Researcher: A lone tryptophan sits in a loop at the binding site of our target, a bleomycin resistance protein from Bacteroidota.

The target sequence is: MLSTVHPKLPSRNLKITKVFYLDKLKFQQFGDEYPDYLMLYRDNIEVHFFEFQDLSITDNYGMIYIRTNEIEKLYEEFKANGVPIHPNGPLSLKPWGMKEFSILDPDMNLLTFGENK

The starting design, a 71-residue minibinder, is: GKKTSSDESTLVVELSQVPKVLHSLKRYALASEMSAEEEGGSKKFKFEQKITLKQDGDKVTITSTLTYEEL

In silico complex, binder last:
Amino acid sequence: MLSTVHPKLPSRNLKITKVFYLDKLKFQQFGDEYPDYLMLYRDNIEVHFFEFQDLSITDNYGMIYIRTNEIEKLYEEFKANGVPIHPNGPLSLKPWGMKEFSILDPDMNLLTFGENK
Amino acid sequence: GKKTSSDESTLVVELSQVPKVLHSLKRYALASEMSAEEEGGSKKFKFEQKITLKQDGDKVTITSTLTYEEL
Repeated sequence: MLSTVHPKLPSRNLKITKVFYLDKLKFQQFGDEYPDYLMLYRDNIEVHFFEFQDLSITDNYGMIYIRTNEIEKLYEEFKANGVPIHPNGPLSLKPWGMKEFSILDPDMNLLTFGENK
Repeated sequence: GKKTSSDESTLVVELSQVPKVLHSLKRYALASEMSAEEEGGSKKFKFEQKITLKQDGDKVTITSTLTYEEL
């Protein structure tokens, strides 16, 4: 039996990533502290970051899809907190039946949030 | 009948920012195609991305349209 999985995303500066995810996205840090690795969680999901100081943004294909059951509340929370919404990704109902919005983190990792409607 | 939808944006950015903005727009299109395949059930979509750039001095206007047509 398999148990759990979590993404690992690159970060050019883990202190900047930590501030963004904790302050704007309301994630929490857990586990031991490491100088080159960051472990965050919110509700039932974990997202980890590894330090990659020399990351070229044009080579970054970090992207994850996060499901939620309160997407409208989440969208308004993120906007109120000053989270930049991806320019093509404001909250909308997609023709494939998901209501979605997308954001970029400080390293331009793409986070898409979706709710089945 | 033929159904189409689109995601559109217009951005004005510094010239030095153009490569990362183009990367972000292309990746958004890829993510959208993957979502449609994962969540669309038996529905199929044709995707077309059009990106135009117009430079005026140190500023570049980037217009992006991601069109998806239900087949």

How do they meet?

Modeller: Every structure and effect on binding here is a computed prediction, with no experiment behind it. The binder's helix stretches from the target loop around Asn60, across a sheet, to that tryptophan, Trp96. The binder's strands add contacts around the target's Asn88 and Trp96.

Researcher: What does R27Q do, in the helix?

Modeller: It is predicted to boost binding, and this mutant becomes the incumbent, the design that further changes build on. Arginine hydrogen-bonds to the target backbone at Asn60 and Met108 and rests against Tyr61 and Met63. Glutamine keeps all that, adding a bond to the Gly62 backbone and contact with Leu110. A shorter, neutral side chain may fit better here.

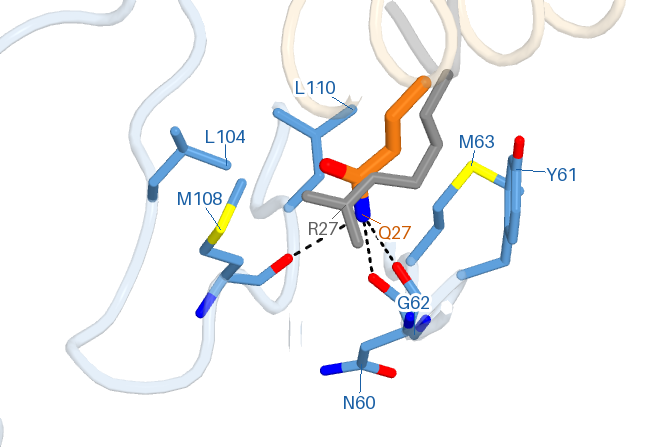
R27Q, with the old side chain gray, the new one orange, and target residues including Asn60, Gly62 and Met108 blue. Here and below, any dashes link polar atoms that lie close in one sampled model; the text follows the consensus of the predictions, so the two can differ.

Researcher: What about Q27K/S32L/F45Y?

Modeller: That mutant comes out behind in the prediction. Lysine retains glutamine's backbone bonds, leucine settles against the target's Lys94 and Trp96, and tyrosine keeps phenylalanine's contacts with Pro95 and Trp96. However, the binder's Tyr28 loses its hydrogen bond to target Lys94, and its Leu30 leaves target Met63. No single change can be blamed.

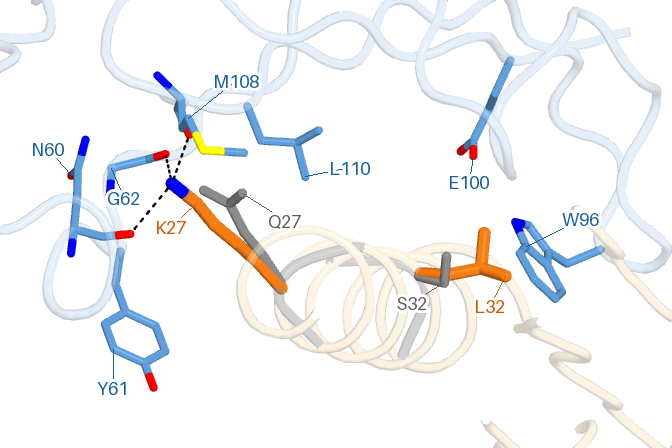
Q27K and S32L, with target residues including Asn60, Tyr61 and Trp96.

Researcher: And S32Y on its own?

Modeller: A large predicted loss. Serine at this helix position only grazes the target's Trp96, whereas tyrosine lies against both Trp96 and Lys94. Meanwhile, the binder's Asp7 loses its salt bridge to Lys94, and its strands lose contacts with target Pro87 and Asn88. The rigid ring may disturb its neighbours.

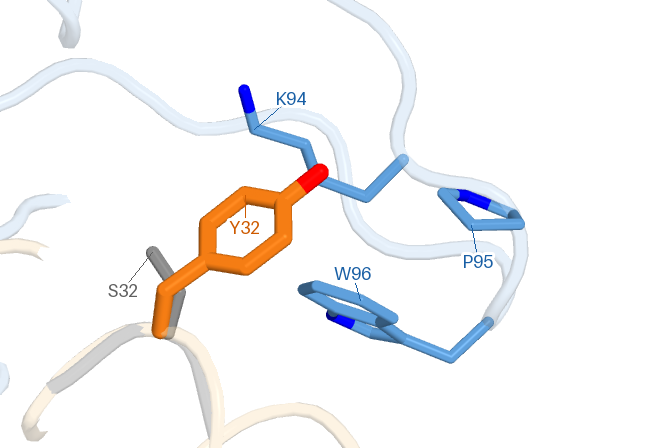
S32Y beside the target's Lys94, Pro95 and Trp96.

Researcher: How does L11Q/E39L fare?

Modeller: It is predicted to bind more tightly, so both changes carry forward. On the first strand, glutamine touches the target's Pro87 as leucine does. On the helix, position 39 gives up a salt bridge with target Arg67 but adds Tyr65 to its contacts with Trp96 and Met98. That largely nonpolar patch plausibly prefers a hydrophobic partner, though the two changes are not separated.

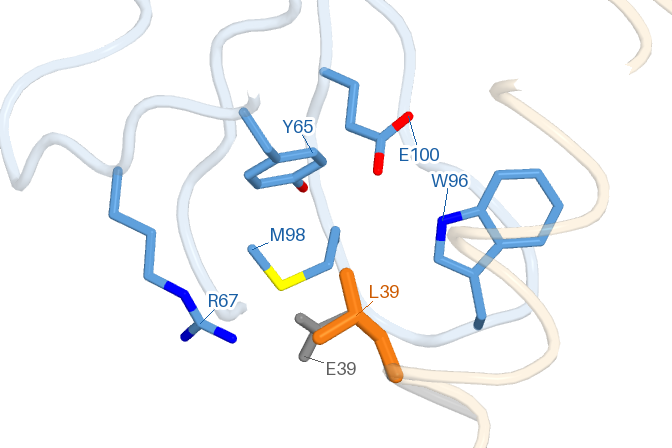
E39L among the target's Tyr65, Arg67, Trp96 and Met98.

Researcher: What happens with E8Y/Y28D?

Modeller: It is expected to hurt badly. Strand position 8 hardly reaches the target with either side chain. The helix's Tyr28, though, nestles against the target's His86, Asn88, Gly89 and Ser102, hydrogen-bonding to Lys94 and the Asn88 backbone. Aspartate keeps only the His86 contact, so replacing that ring with a short, charged group is the likelier cause.

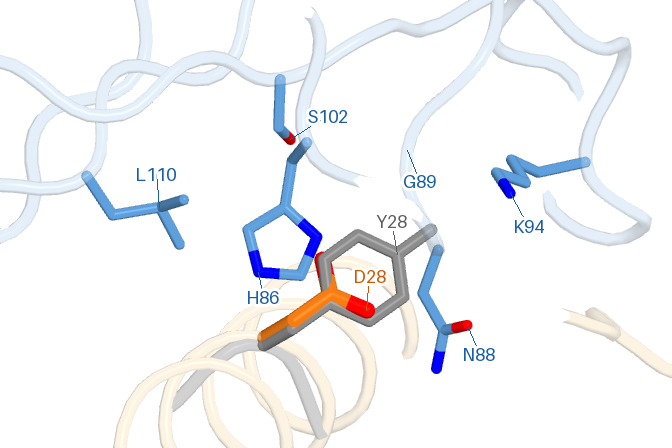
Y28D with target residues including His86, Asn88, Lys94 and Ser102.

Researcher: And E8Y/K20Y/Q27R?

Modeller: This mutant is predicted to bind more weakly. Position 8 stays peripheral, and tyrosine at helix position 20 adds the target's Thr58 to lysine's contacts. Arginine at 27 preserves the backbone bonds but loses touch with target Met63 and Leu110. That fits a preference for glutamine, although the other changes may contribute.

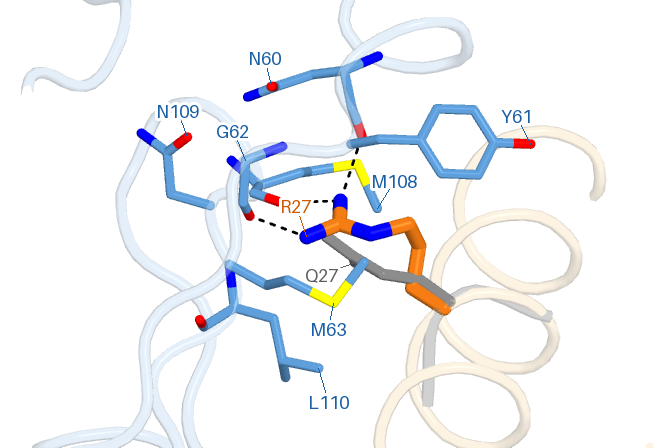
Q27R with target residues including Tyr61, Met63 and Leu110.

Researcher: What does A36Y do?

Modeller: It is predicted to diminish binding sharply. This helix alanine sits against the target's Trp96. With tyrosine, the binder adopts a different placement, and the new ring meets target Lys18 instead. Presumably the original arrangement has no room for so large a group.

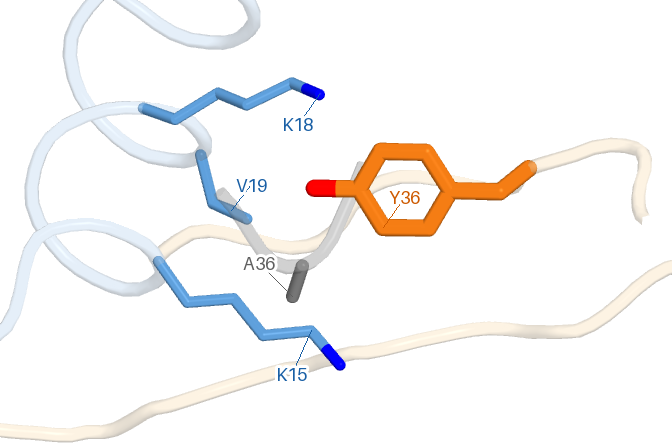
A36Y near the target's Lys15, Lys18 and Val19, with the old binder superimposed on the new placement.

Researcher: How about K20E?

Modeller: Predicted binding is essentially unchanged, and the incumbent stays. Glutamate lies against the target's Ile57 and Met108 just as lysine does. This suggests that the contact depends on the side chain's carbon stem more than on its charge.

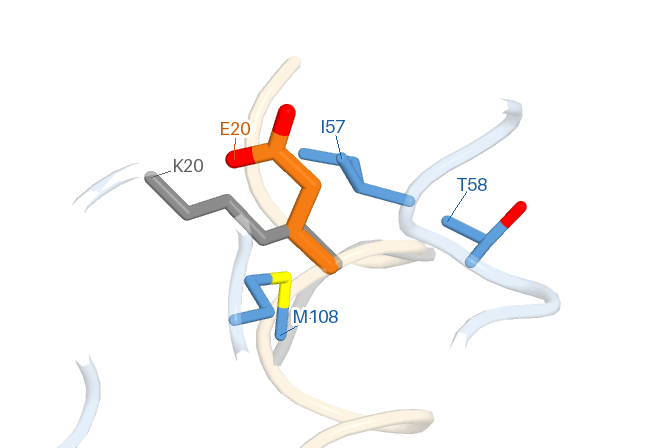
K20E beside the target's Ile57, Thr58 and Met108.

Researcher: What comes of K20T/Q27K/L39E?

Modeller: A predicted loss. Threonine no longer reaches the target's Ile57, lysine keeps the backbone bonds but leaves Met63 and Leu110, and glutamate trades Tyr65 for the Arg67 salt bridge. Each change gives up some packing, for which the restored charge pair apparently cannot compensate.

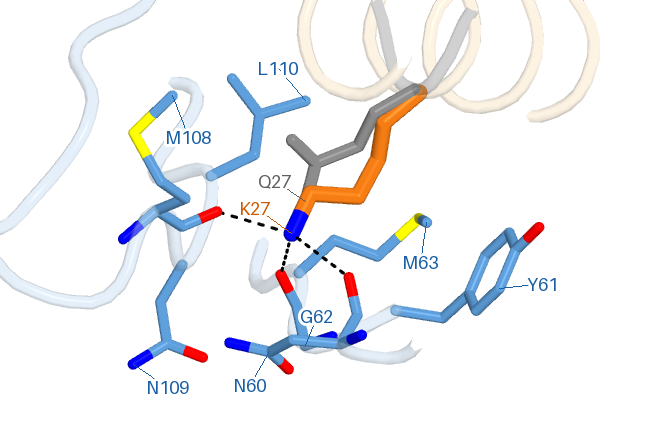
Q27K with target residues including Asn60, Met63 and Leu110.

Researcher: And A31K/A36V/Y68H?

Modeller: It comes out far behind in the prediction. The binder shifts to another placement, where positions 36 and 68, otherwise against the target's Trp96, have no consistent partner. Position 31 goes from skimming target Met63 and Leu110 to skimming target Lys24. A long, charged side chain may suit that nonpolar surface poorly, but any of these changes could cause the shift.

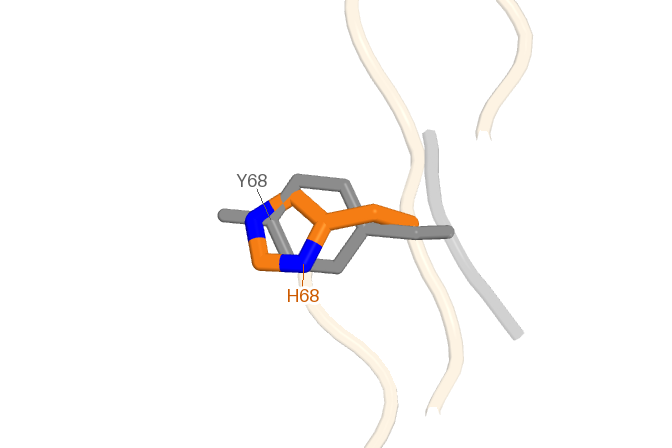
Y68H, with the old binder superimposed on the new placement and no target residue near enough to draw.

Researcher: What about S9V/F45Y, both on strands?

Modeller: Together they are expected to hurt. Valine still touches the target's Pro87 but lacks the hydroxyl that bonds serine to Asn88, and the binder's Asp7 and Ser64 also lose their bonds to that residue. Tyrosine gains a bond to the backbone of target Pro95 but loses phenylalanine's contact with Trp96. Either site could be responsible.

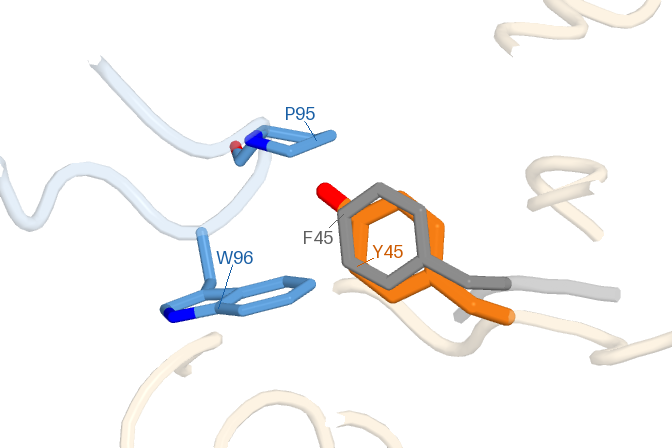
F45Y beside the target's Pro95 and Trp96.

Researcher: How does Q27Y/Y28F/L39E fare?

Modeller: It is predicted to bind far more weakly. The binder sits differently, with positions 27 and 39 lacking any stable contact and position 28 moving to the target's Leu104 and Met108. Removing both glutamine's amide and the hydroxyl at 28 may release the hydrogen bonds that position the helix, though the individual effects are unresolved.

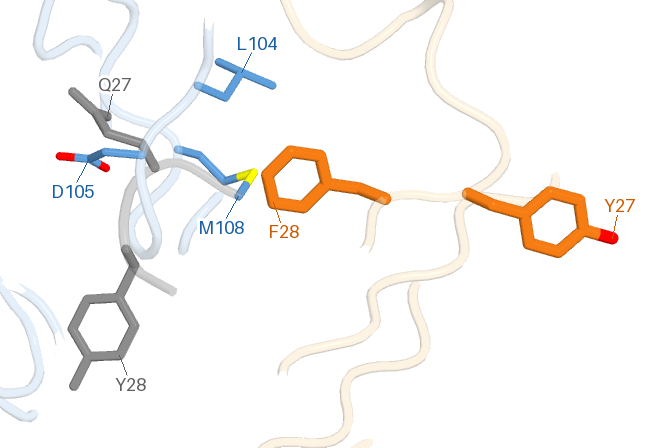
Y28F and Q27Y with the target's Leu104, Asp105 and Met108, the old binder superimposed on the new placement.

Researcher: What does S32M do?

Modeller: It comes out level in the prediction and is not kept. Methionine makes fuller contact with the target's Trp96 than serine does, while the binder's His23 loses contact with target Met108. A flexible chain seems to be accommodated where tyrosine's ring is not.

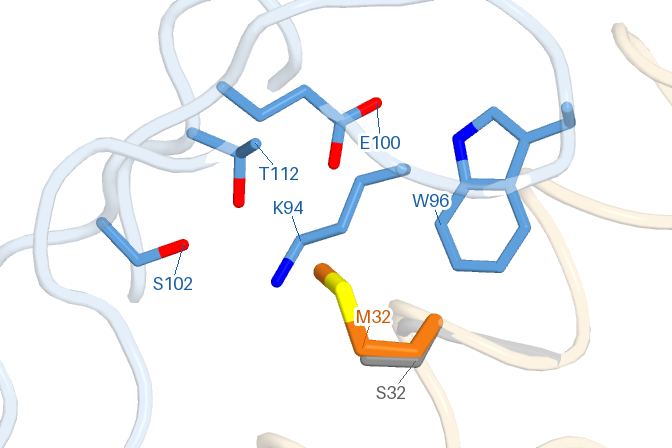
S32M with target residues including Lys94, Trp96 and Glu100.

Researcher: And S35R/A36I, in the helix?

Modeller: There is no clear predicted gain or loss, so the incumbent stands. Both positions still touch the target's Trp96, and arginine also reaches Tyr65. Losses elsewhere, including the contact between binder Gln27 and target Met63, may offset that. At least in this pairing, position 36 tolerates something larger than alanine.

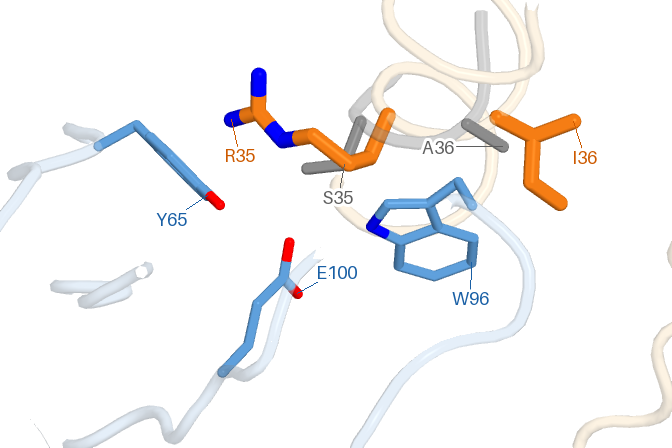
S35R and A36I beside the target's Tyr65, Trp96 and Glu100.

Researcher: What happens with K20E/L39F/S64D?

Modeller: This mutant comes out ahead in the prediction and becomes the incumbent. Phenylalanine keeps leucine's contacts with the target's Tyr65, Trp96 and Met98 and adds Arg67, whose flat, charged end can pair well with a ring. Glutamate retains lysine's contacts, and aspartate on the third strand bonds to target Asn88 as serine does. Since K20E alone is neutral, the ring is a plausible cause, but S64D may share the credit.

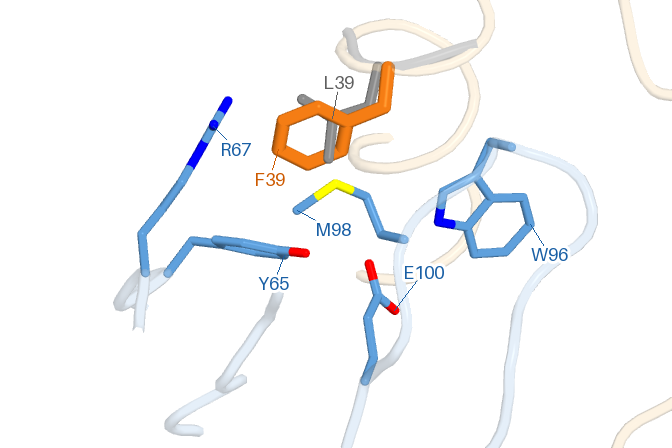
L39F among the target's Tyr65, Arg67, Trp96 and Met98.

Researcher: How about T4V, on the first strand?

Modeller: Modelled binding stays about the same, and the change is not adopted. Neither threonine nor valine engages the target consistently, which probably explains the indifference.

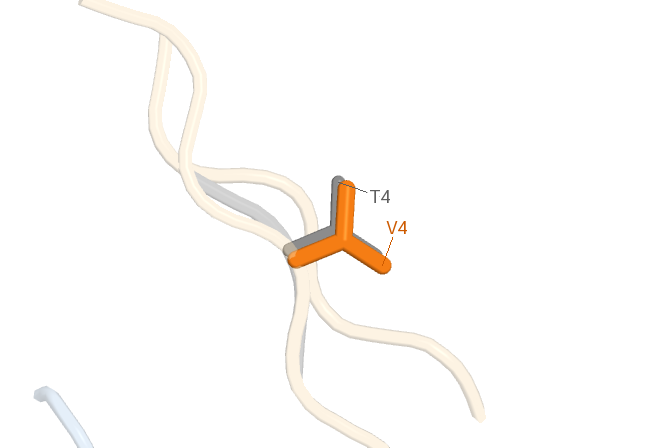
T4V, with no target residue near enough to draw.

Researcher: And S6K/S32M?

Modeller: The pair is expected neither to help nor to hurt, so the incumbent remains. Strand position 6 has no lasting target contact as serine or lysine. Methionine again leans on the target's Trp96, so extra contact there seems insufficient for a gain.

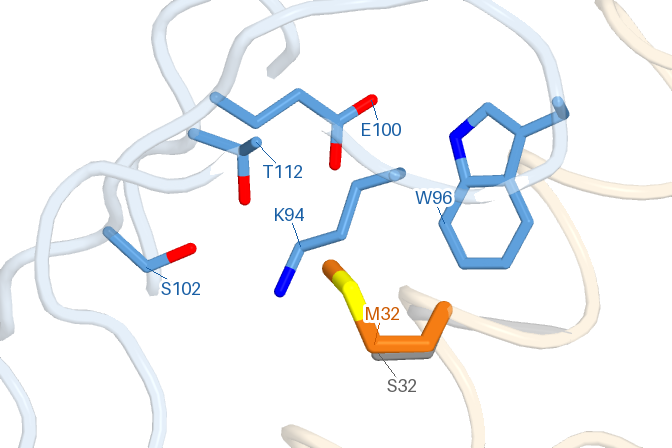
S32M with target residues including Lys94, Trp96 and Ser102.

Researcher: What does S35P do?

Modeller: It is predicted to diminish binding greatly. Proline still touches the target's Trp96, but binder Gln27 loses its bond to the backbone of target Asn60, and both Gln27 and binder Met34 part from target Met63. Proline lacks the backbone hydrogen that helical bonding requires, so it probably distorts the helix.

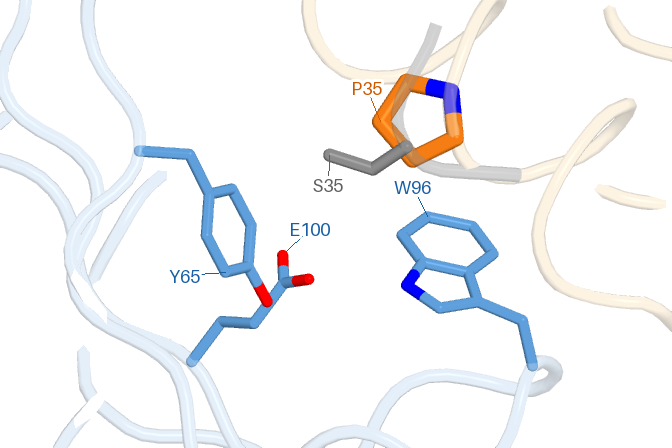
S35P beside the target's Tyr65, Trp96 and Glu100.

Researcher: Which design is best overall?

Modeller: The one carrying L11Q/K20E/R27Q/E39F/S64D, which is predicted to bind far more tightly than the start and has a confidently modelled interface.

Its sequence is: GKKTSSDESTQVVELSQVPEVLHSLKQYALASEMSAEEFGGSKKFKFEQKITLKQDGDKVTITDTLTYEEL

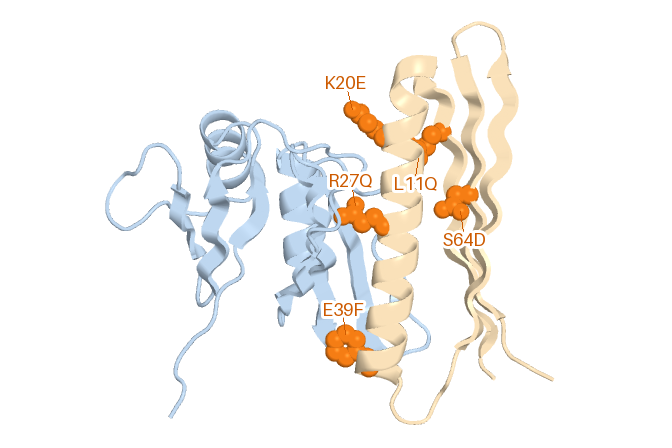
The whole final complex, with the target pale blue, the binder pale orange, and side chains that differ from the start as orange spheres.

Researcher: So what does this target want from a binder?

Modeller: The predictions favor an unbroken helix combining hydrogen bonds with nonpolar packing. At binder position 27, they favor glutamine, bonding to the target backbone at Asn60, Gly62 and Met108, with binder His23 holding the Asn60 loop alongside. At 28, they favor tyrosine, spanning the target's His86 loop and Lys94. At 39, the better designs carry a hydrophobic side chain, phenylalanine in the best, facing target Tyr65, Trp96 and Met98, though that change never appears alone.

From the strands, the favored design surrounds target Trp96 with aromatic rings at 45, 47 and 68, and meets target Asn88 with small polar residues at 7, 9 and 64. Position 20 accepts either charge. The predictions argue against tyrosine at 32 or 36, proline at 35 and arginine at 27 and, less directly, against lysine at 27 or aspartate at 28.